The starting design is a 73-residue minibinder that lays two helices and their connecting loop against a bromodomain of BET-1 from Caenorhabditis elegans.

Here is the target: QPLLPSMKPCLKLLNDFSTKKYQEFAWPFNEPVDAEQLGLHDYHKIIKEPMDLKSMKAKMESGAYKEPSDFEHDVRLMLRNCFLYNPVGDPVHSFGLRFQEVFDRRWAEL

And here is the starting binder: MLTPRERLQREVARRARAIPRVIRYFQKMVRRNGNAGMPLSAFAPAAKVIADWVVETREWIRRGKEALERGEV

A model of the two together, with the target as the first chain:
Amino acid sequence: QPLLPSMKPCLKLLNDFSTKKYQEFAWPFNEPVDAEQLGLHDYHKIIKEPMDLKSMKAKMESGAYKEPSDFEHDVRLMLRNCFLYNPVGDPVHSFGLRFQEVFDRRWAEL
Amino acid sequence: MLTPRERLQREVARRARAIPRVIRYFQKMVRRNGNAGMPLSAFAPAAKVIADWVVETREWIRRGKEALERGEV
């Protein structure tokens, strides 16, 4: 599926978060949460719409995103899931806040 | 409604379980990304954040257990 020209800036941003420069805080979001392997037996009871950077990249490459707001929605969903599952005080919650801060800044520049 | 003592007991247990869970999740992601060629140094800042959090969390747990033993809650 060819990438829509309007989605090129979103792909660039998505790729940036997948690179080593952001892994200090982006690493929890690189792949779908494997609740079974991680022993998170309540994860899917709490999180009904899982989302992660790898899944977003697959959606981008398949043409599922028709406009930038579709991509933004998935980023916000991923972060909402993070804040819902991980209470304040857990480092994953703090990593999510840092991701959101960087995303908000970069998103406003588009 | 939980009493203050029951709340503290649950929070101590929750934090104690969180330490190995976060470490295991981090180690898994480092291994998978290393297999994909990402250098381990890319994760050093996150490792420091987690290590500092572990130290702080163990201290919180210790103080919580002391408070429970002394009946301060």

Nobody has measured binding here; every structure and outcome comes from a computed prediction.

The binder gathers Y25, F26 and M29 from its first helix, and F43 and I50 from its second, around the target's W27. Its loop rests near target K20, and its second helix runs past target E24 toward F95 and P91. Each variant is built on, and compared with, the best design so far, which we'll call the template.

We begin with K28G, and it is predicted to be harmless, ranking about level with the template. The lysine lies against the target's Q37 and hydrogen bonds to it. Glycine has no side chain to do either, so the contact seems to add little, although this variant's placement is uncertain. We keep the lysine.

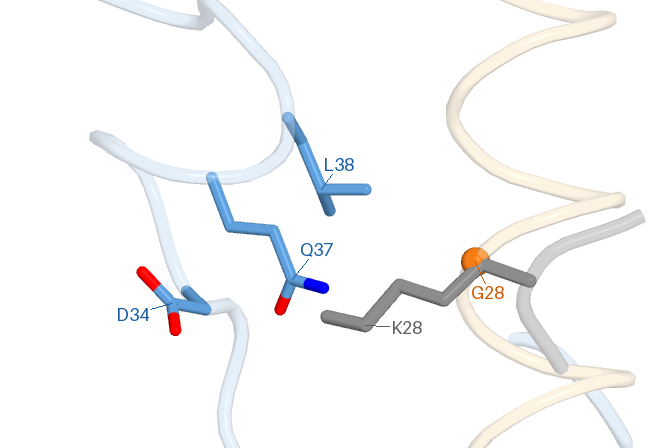
K28G beside target D34, Q37 and L38, with the old side chain in gray, the new residue in orange and the target's residues in blue. These views use one predicted model apiece and draw its polar contacts as dashes; the description keeps to bonds found in a majority of the models.

Next is F26L, which is predicted to destabilize the complex. Binder F26 rests its ring against target W27. Leucine is still hydrophobic, but it is smaller and has no flat face to offer the tryptophan. That explanation is an inference, since the variant can't be placed reliably.

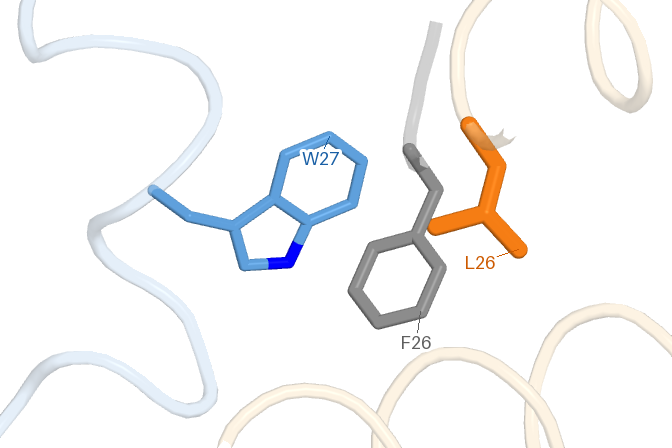
F26L next to the target's W27.

M29Q+A46L changes both helices, and the pair is predicted to be harmful. In the template, M29 lies along target W27, N30 and E31, while A46 sits against target E24. One position becomes more polar and the other bulkier. No dependable arrangement emerges, and either change could be responsible.

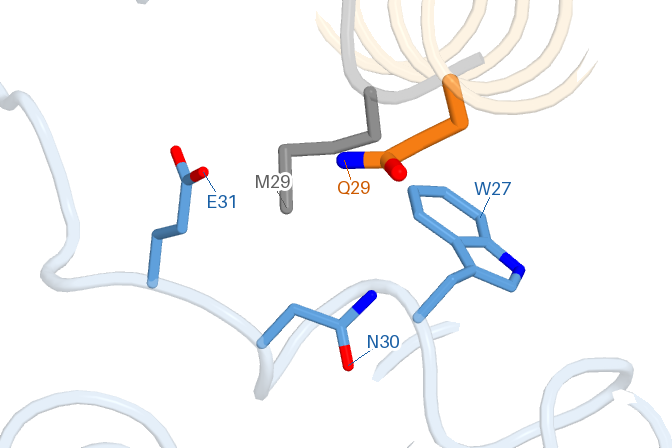
M29Q with target W27, N30 and E31.

With R14K+A46I, the prediction is a less stable complex. Binder R14 only grazes target P87, so suspicion falls more naturally on the branched isoleucine replacing a small alanine against target E24. But the changes come together, and the modelled geometry is too uncertain to separate them.

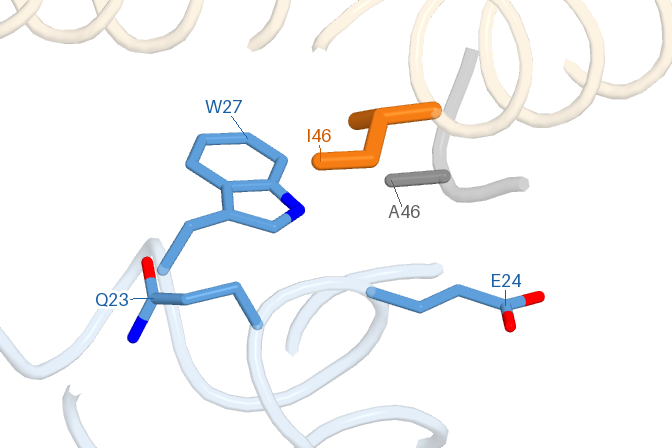
A46I near target Q23, E24 and W27.

Now take R21Q+R32K, which is predicted to stabilize the complex greatly. Binder Q21 leans on target L40, as the arginine does in the starting design. Binder K32 keeps the salt bridge to target E31 and also packs against that residue. Elsewhere, binder R14 settles onto target P87 and binder A42 onto target Q23, while hydrogen bonds disappear between binder K28 and target Q37, and between binder W53 and the backbone of target G89.

A neutral side chain may be more comfortable beside a leucine, or lysine may fit the glutamate more snugly. We can't divide the credit, and both changes go into the new template.

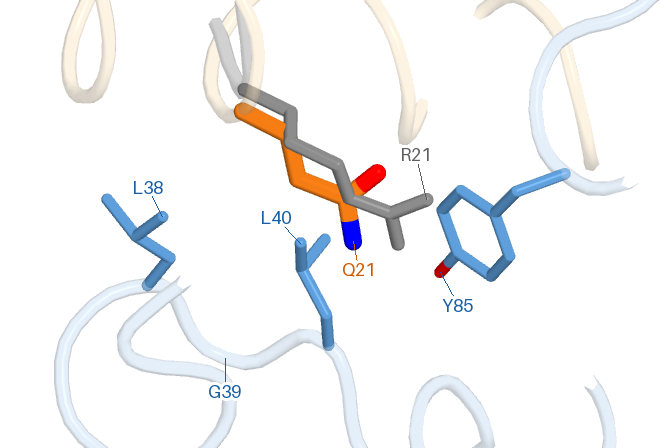
R21Q among target L38, G39, L40 and Y85.

On that template, R14K+Y25R is predicted to be very harmful. Binder R14 here touches target P87 and forms a salt bridge with D90. Binder Y25 nestles among target W27, P28 and L38 and hydrogen bonds to the P28 backbone. Arginine would bring a charge into that largely nonpolar patch, and the shorter lysine might reach D90 less well. Both ideas are conjecture, as the variant has no trustworthy bound position.

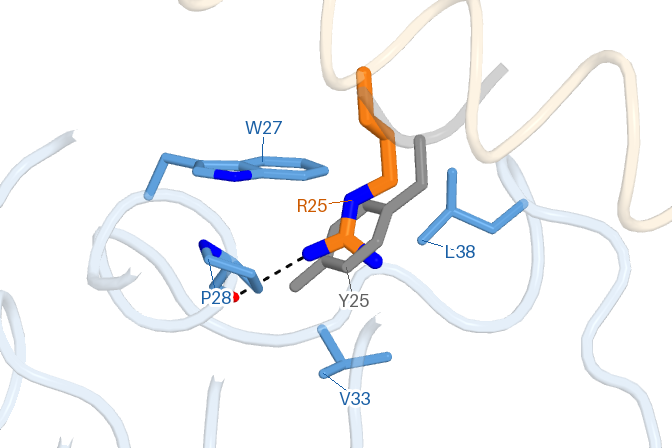
Y25R with target W27, P28, V33 and L38.

F26D is predicted to destabilize the complex severely. The ring that meets target W27 gives way to a short, charged side chain, and the binder no longer docks convincingly. Aspartate prefers water, and would presumably cover very little of the tryptophan.

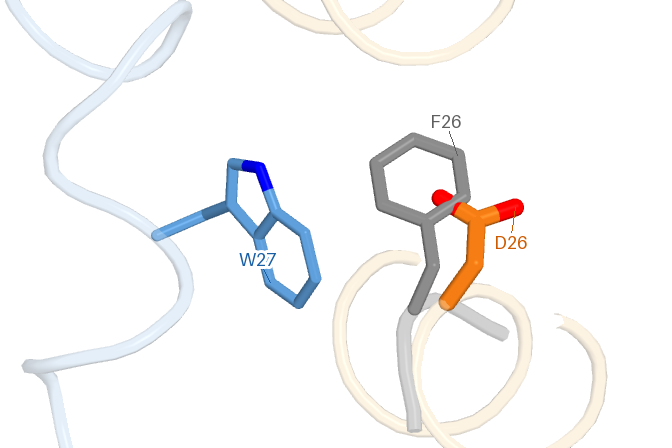
F26D beside target W27, with the variant laid onto the earlier design's pose.

We return to F26L, this time with Q21 and K32 in the binder, and the predicted harm is large. Again the aromatic contact with target W27 is given up, and again the placement is doubtful. Because leucine carries no charge, the aspartate result probably reflects the missing ring as well as any cost of polarity.

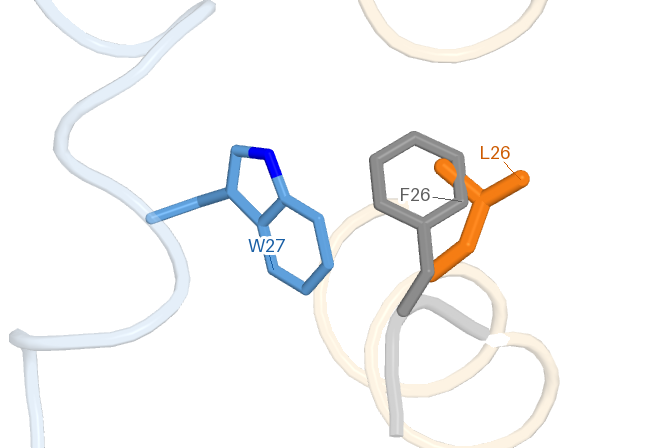
F26L in the updated template, alongside target W27.

For Y25F+F43S, we get a strongly destabilizing prediction. The first change removes the hydroxyl that lets binder Y25 bond to the backbone of target P28. The second takes away the ring lying on target Q23 and W27. With both gone and no reliable complex to inspect, we can't say what the hydroxyl alone is worth.

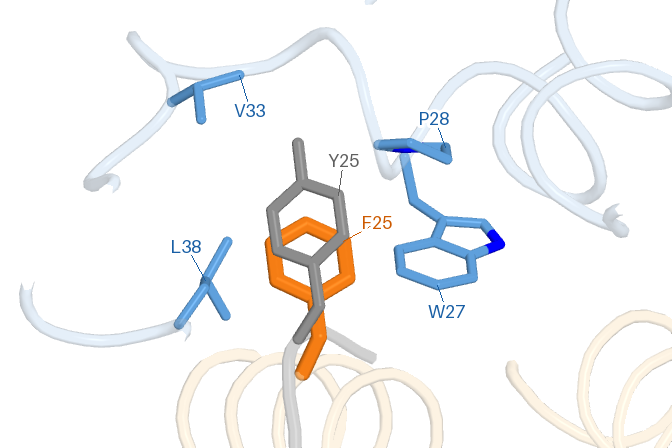
Y25F surrounded by target W27, P28, V33 and L38.

A46I, now by itself, is predicted to do serious harm. Alanine meets target E24 with just a methyl group, allowing the second helix to come close. The variant's position is unresolved, but isoleucine plausibly needs more room than there is. So this change can hurt without any help from R14K.

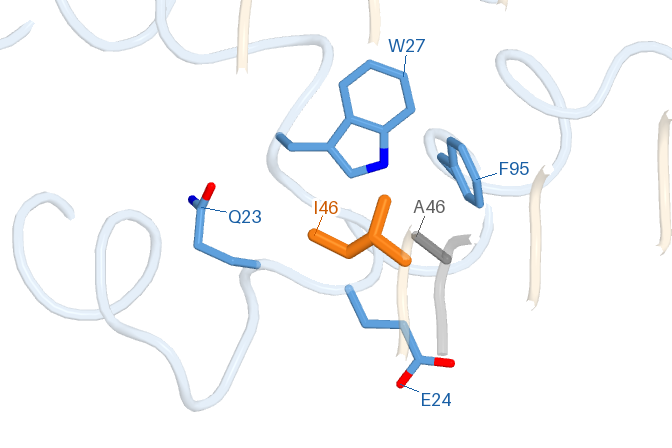
A46I facing target Q23, E24, W27 and F95.

Y25K+F26I alters two neighbors and is predicted to leave the complex far less stable. In the template, both rings touch target W27, and the tyrosine also reaches target P28 and L38. The variant loses both rings and yields no credible fit. Lost aromatic packing is a likely cause, though the share of each change is unknown.

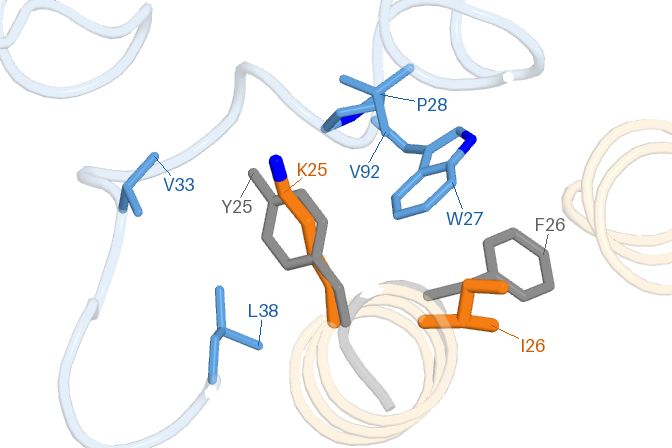
Y25K+F26I with target W27, P28, V33, L38 and V92.

Then comes K32T, predicted to be harmless, with no real gain either. The lysine's packing and salt bridge with target E31 dwindle to a glancing touch from threonine. Salt bridges near the edge of an interface compete with water and often contribute little, which may be the case here. The template retains K32.

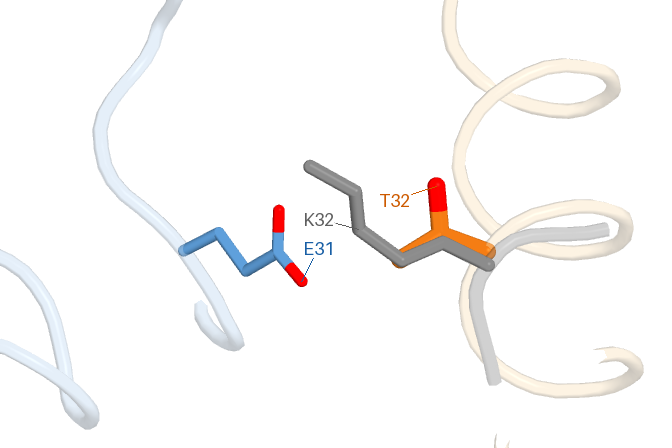
K32T opposite the target's E31.

Taken alone, F26I is predicted to be highly harmful. A branched aliphatic group replaces the ring against target W27, and the binder's location becomes uncertain. Leucine, aspartate and isoleucine all fall short of phenylalanine, which suggests that this spot wants a broad, flat surface.

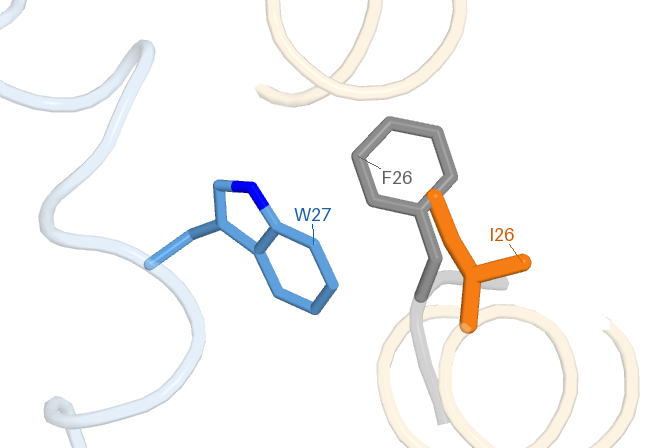
F26I shown with target W27.

In the loop, M38F is predicted to destabilize the complex sharply. The template's methionine lies against target K20 and Q23, and its flexible chain can bend around those long, polar neighbors. A rigid ring may be unable to follow that contour, although we have no firm structure to confirm it.

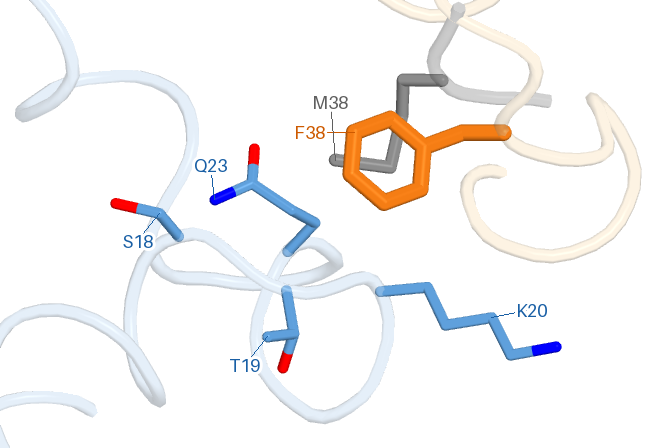
M38F near target S18, T19, K20 and Q23.

The prediction for F43W is also very harmful. Binder F43 fits against target Q23 and W27, whereas the tryptophan variant finds no well-defined seat. Being aromatic is apparently insufficient here, and the larger double ring may simply overfill the space.

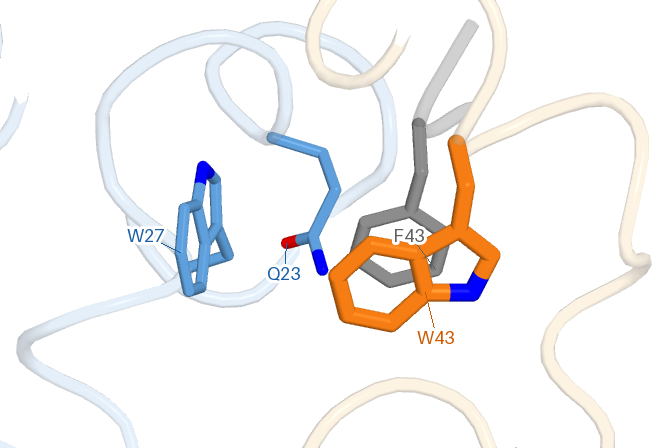
F43W beside target Q23 and W27.

Back on the first helix, V22T is predicted to be helpful. Valine packs against target P91, while threonine only brushes it, so the contacts don't explain the gain. The side chains are similar in shape, and a hydroxyl may suit a partly exposed spot better than a methyl, but that is a guess. T22 joins the template.

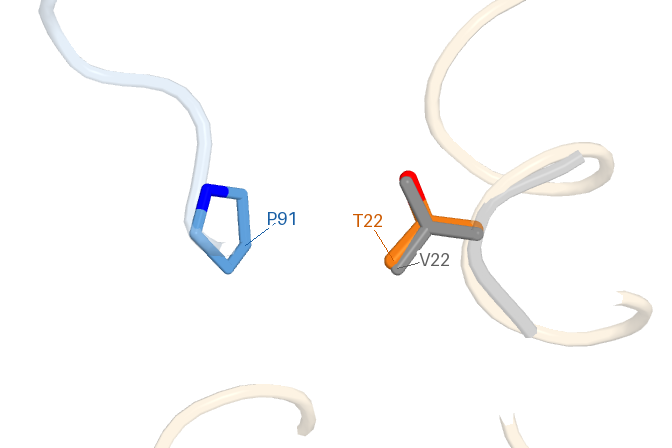
V22T next to the target's P91.

A46K is predicted to destabilize the complex by a wide margin. You might expect lysine to pair with target E24, the residue that the alanine touches, yet no convincing complex appears. Read alongside isoleucine, this suggests that limited room outweighs any attraction between the charges.

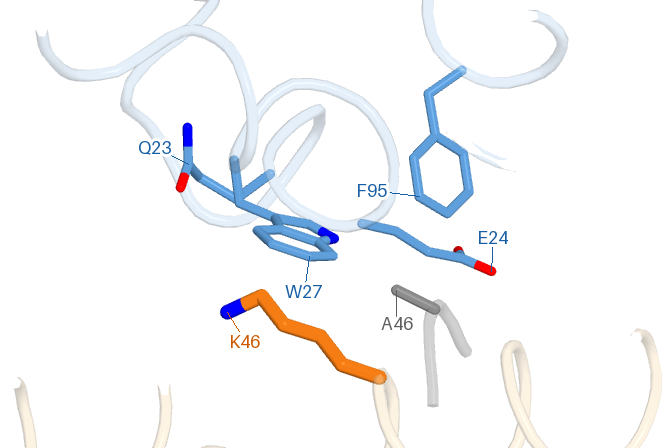
A46K with target Q23, E24, W27 and F95.

Q21F+A46Y introduces two rings, and is predicted to be strongly harmful. In the template, Q21 contacts target L40 and A46 contacts target E24; where the new rings would sit is unclear. Tyrosine fits the pattern of trouble with larger residues at binder position 46, so we can't judge the phenylalanine separately.

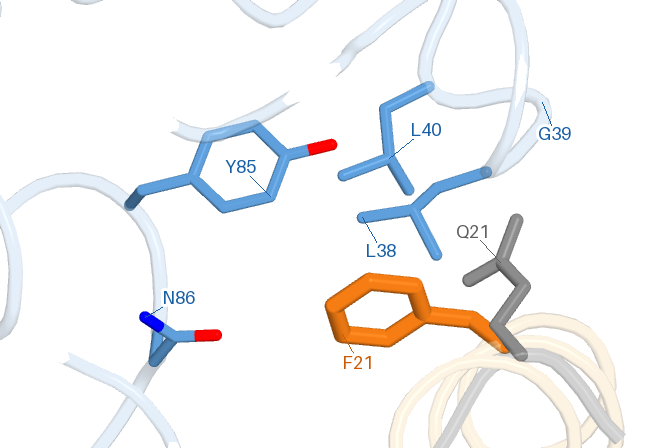
Q21F among target L38, G39, L40, Y85 and N86.

M29A is predicted to stabilize the complex. In this template the methionine spreads over target W27, P28 and N30, and alanine keeps only the W27 contact. Meanwhile, binder Q21 gains a hydrogen bond to the backbone of target G39, and binder K32 comes near the like charge of target K54. Perhaps the small, helix-favoring alanine lets the first helix settle well enough to outweigh that repulsion and the lost packing. We carry it forward.

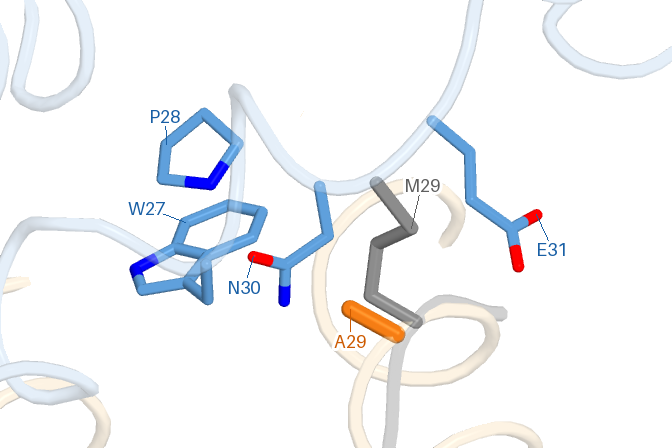
M29A with target W27, P28, N30 and E31.

That makes R21Q+V22T+M29A+R32K the best design overall, with a confidently modelled interface and a complex predicted to be far more stable than the one we start with.

Here is its sequence: MLTPRERLQREVARRARAIPQTIRYFQKAVRKNGNAGMPLSAFAPAAKVIADWVVETREWIRRGKEALERGEV

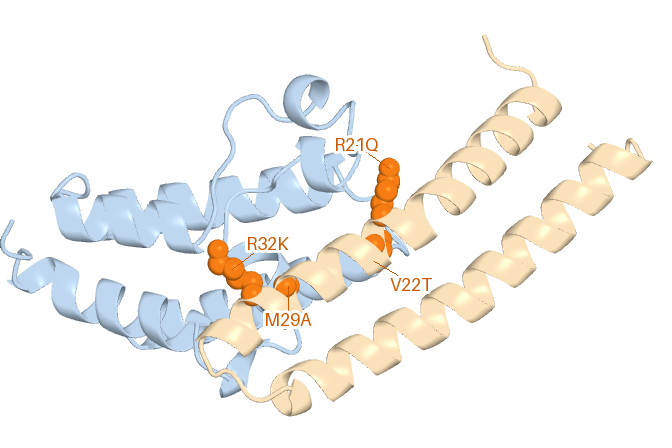
The whole final complex, with the target in pale blue, the binder in pale orange and the side chains of R21Q+V22T+M29A+R32K as orange spheres.

So what does this target want from a binder? The predictions favor a well-fitted aromatic cluster around its W27. That means phenylalanine at binder position 26, where aliphatic and acidic replacements do poorly, and phenylalanine at 43, where tryptophan seems too large. Tyrosine at 25 combines packing with a hydrogen bond to the target's P28 backbone, though it is only ever replaced alongside another change. Binder V49, I50 and W53 extend the hydrophobic surface over target P91 and F95, but go untested.

Beside the cluster, the predictions favor small or flexible side chains on the binder: alanine at 46 and 29, and methionine at 38. They prefer threonine to valine at 22, and support glutamine at 21 in the company of lysine at 32. The binder's polar contacts at 28 and 32 look negotiable. What they warn against is stripping rings away from the target's W27, putting a rigid ring at binder position 38, or adding bulk where the second helix approaches the target's E24.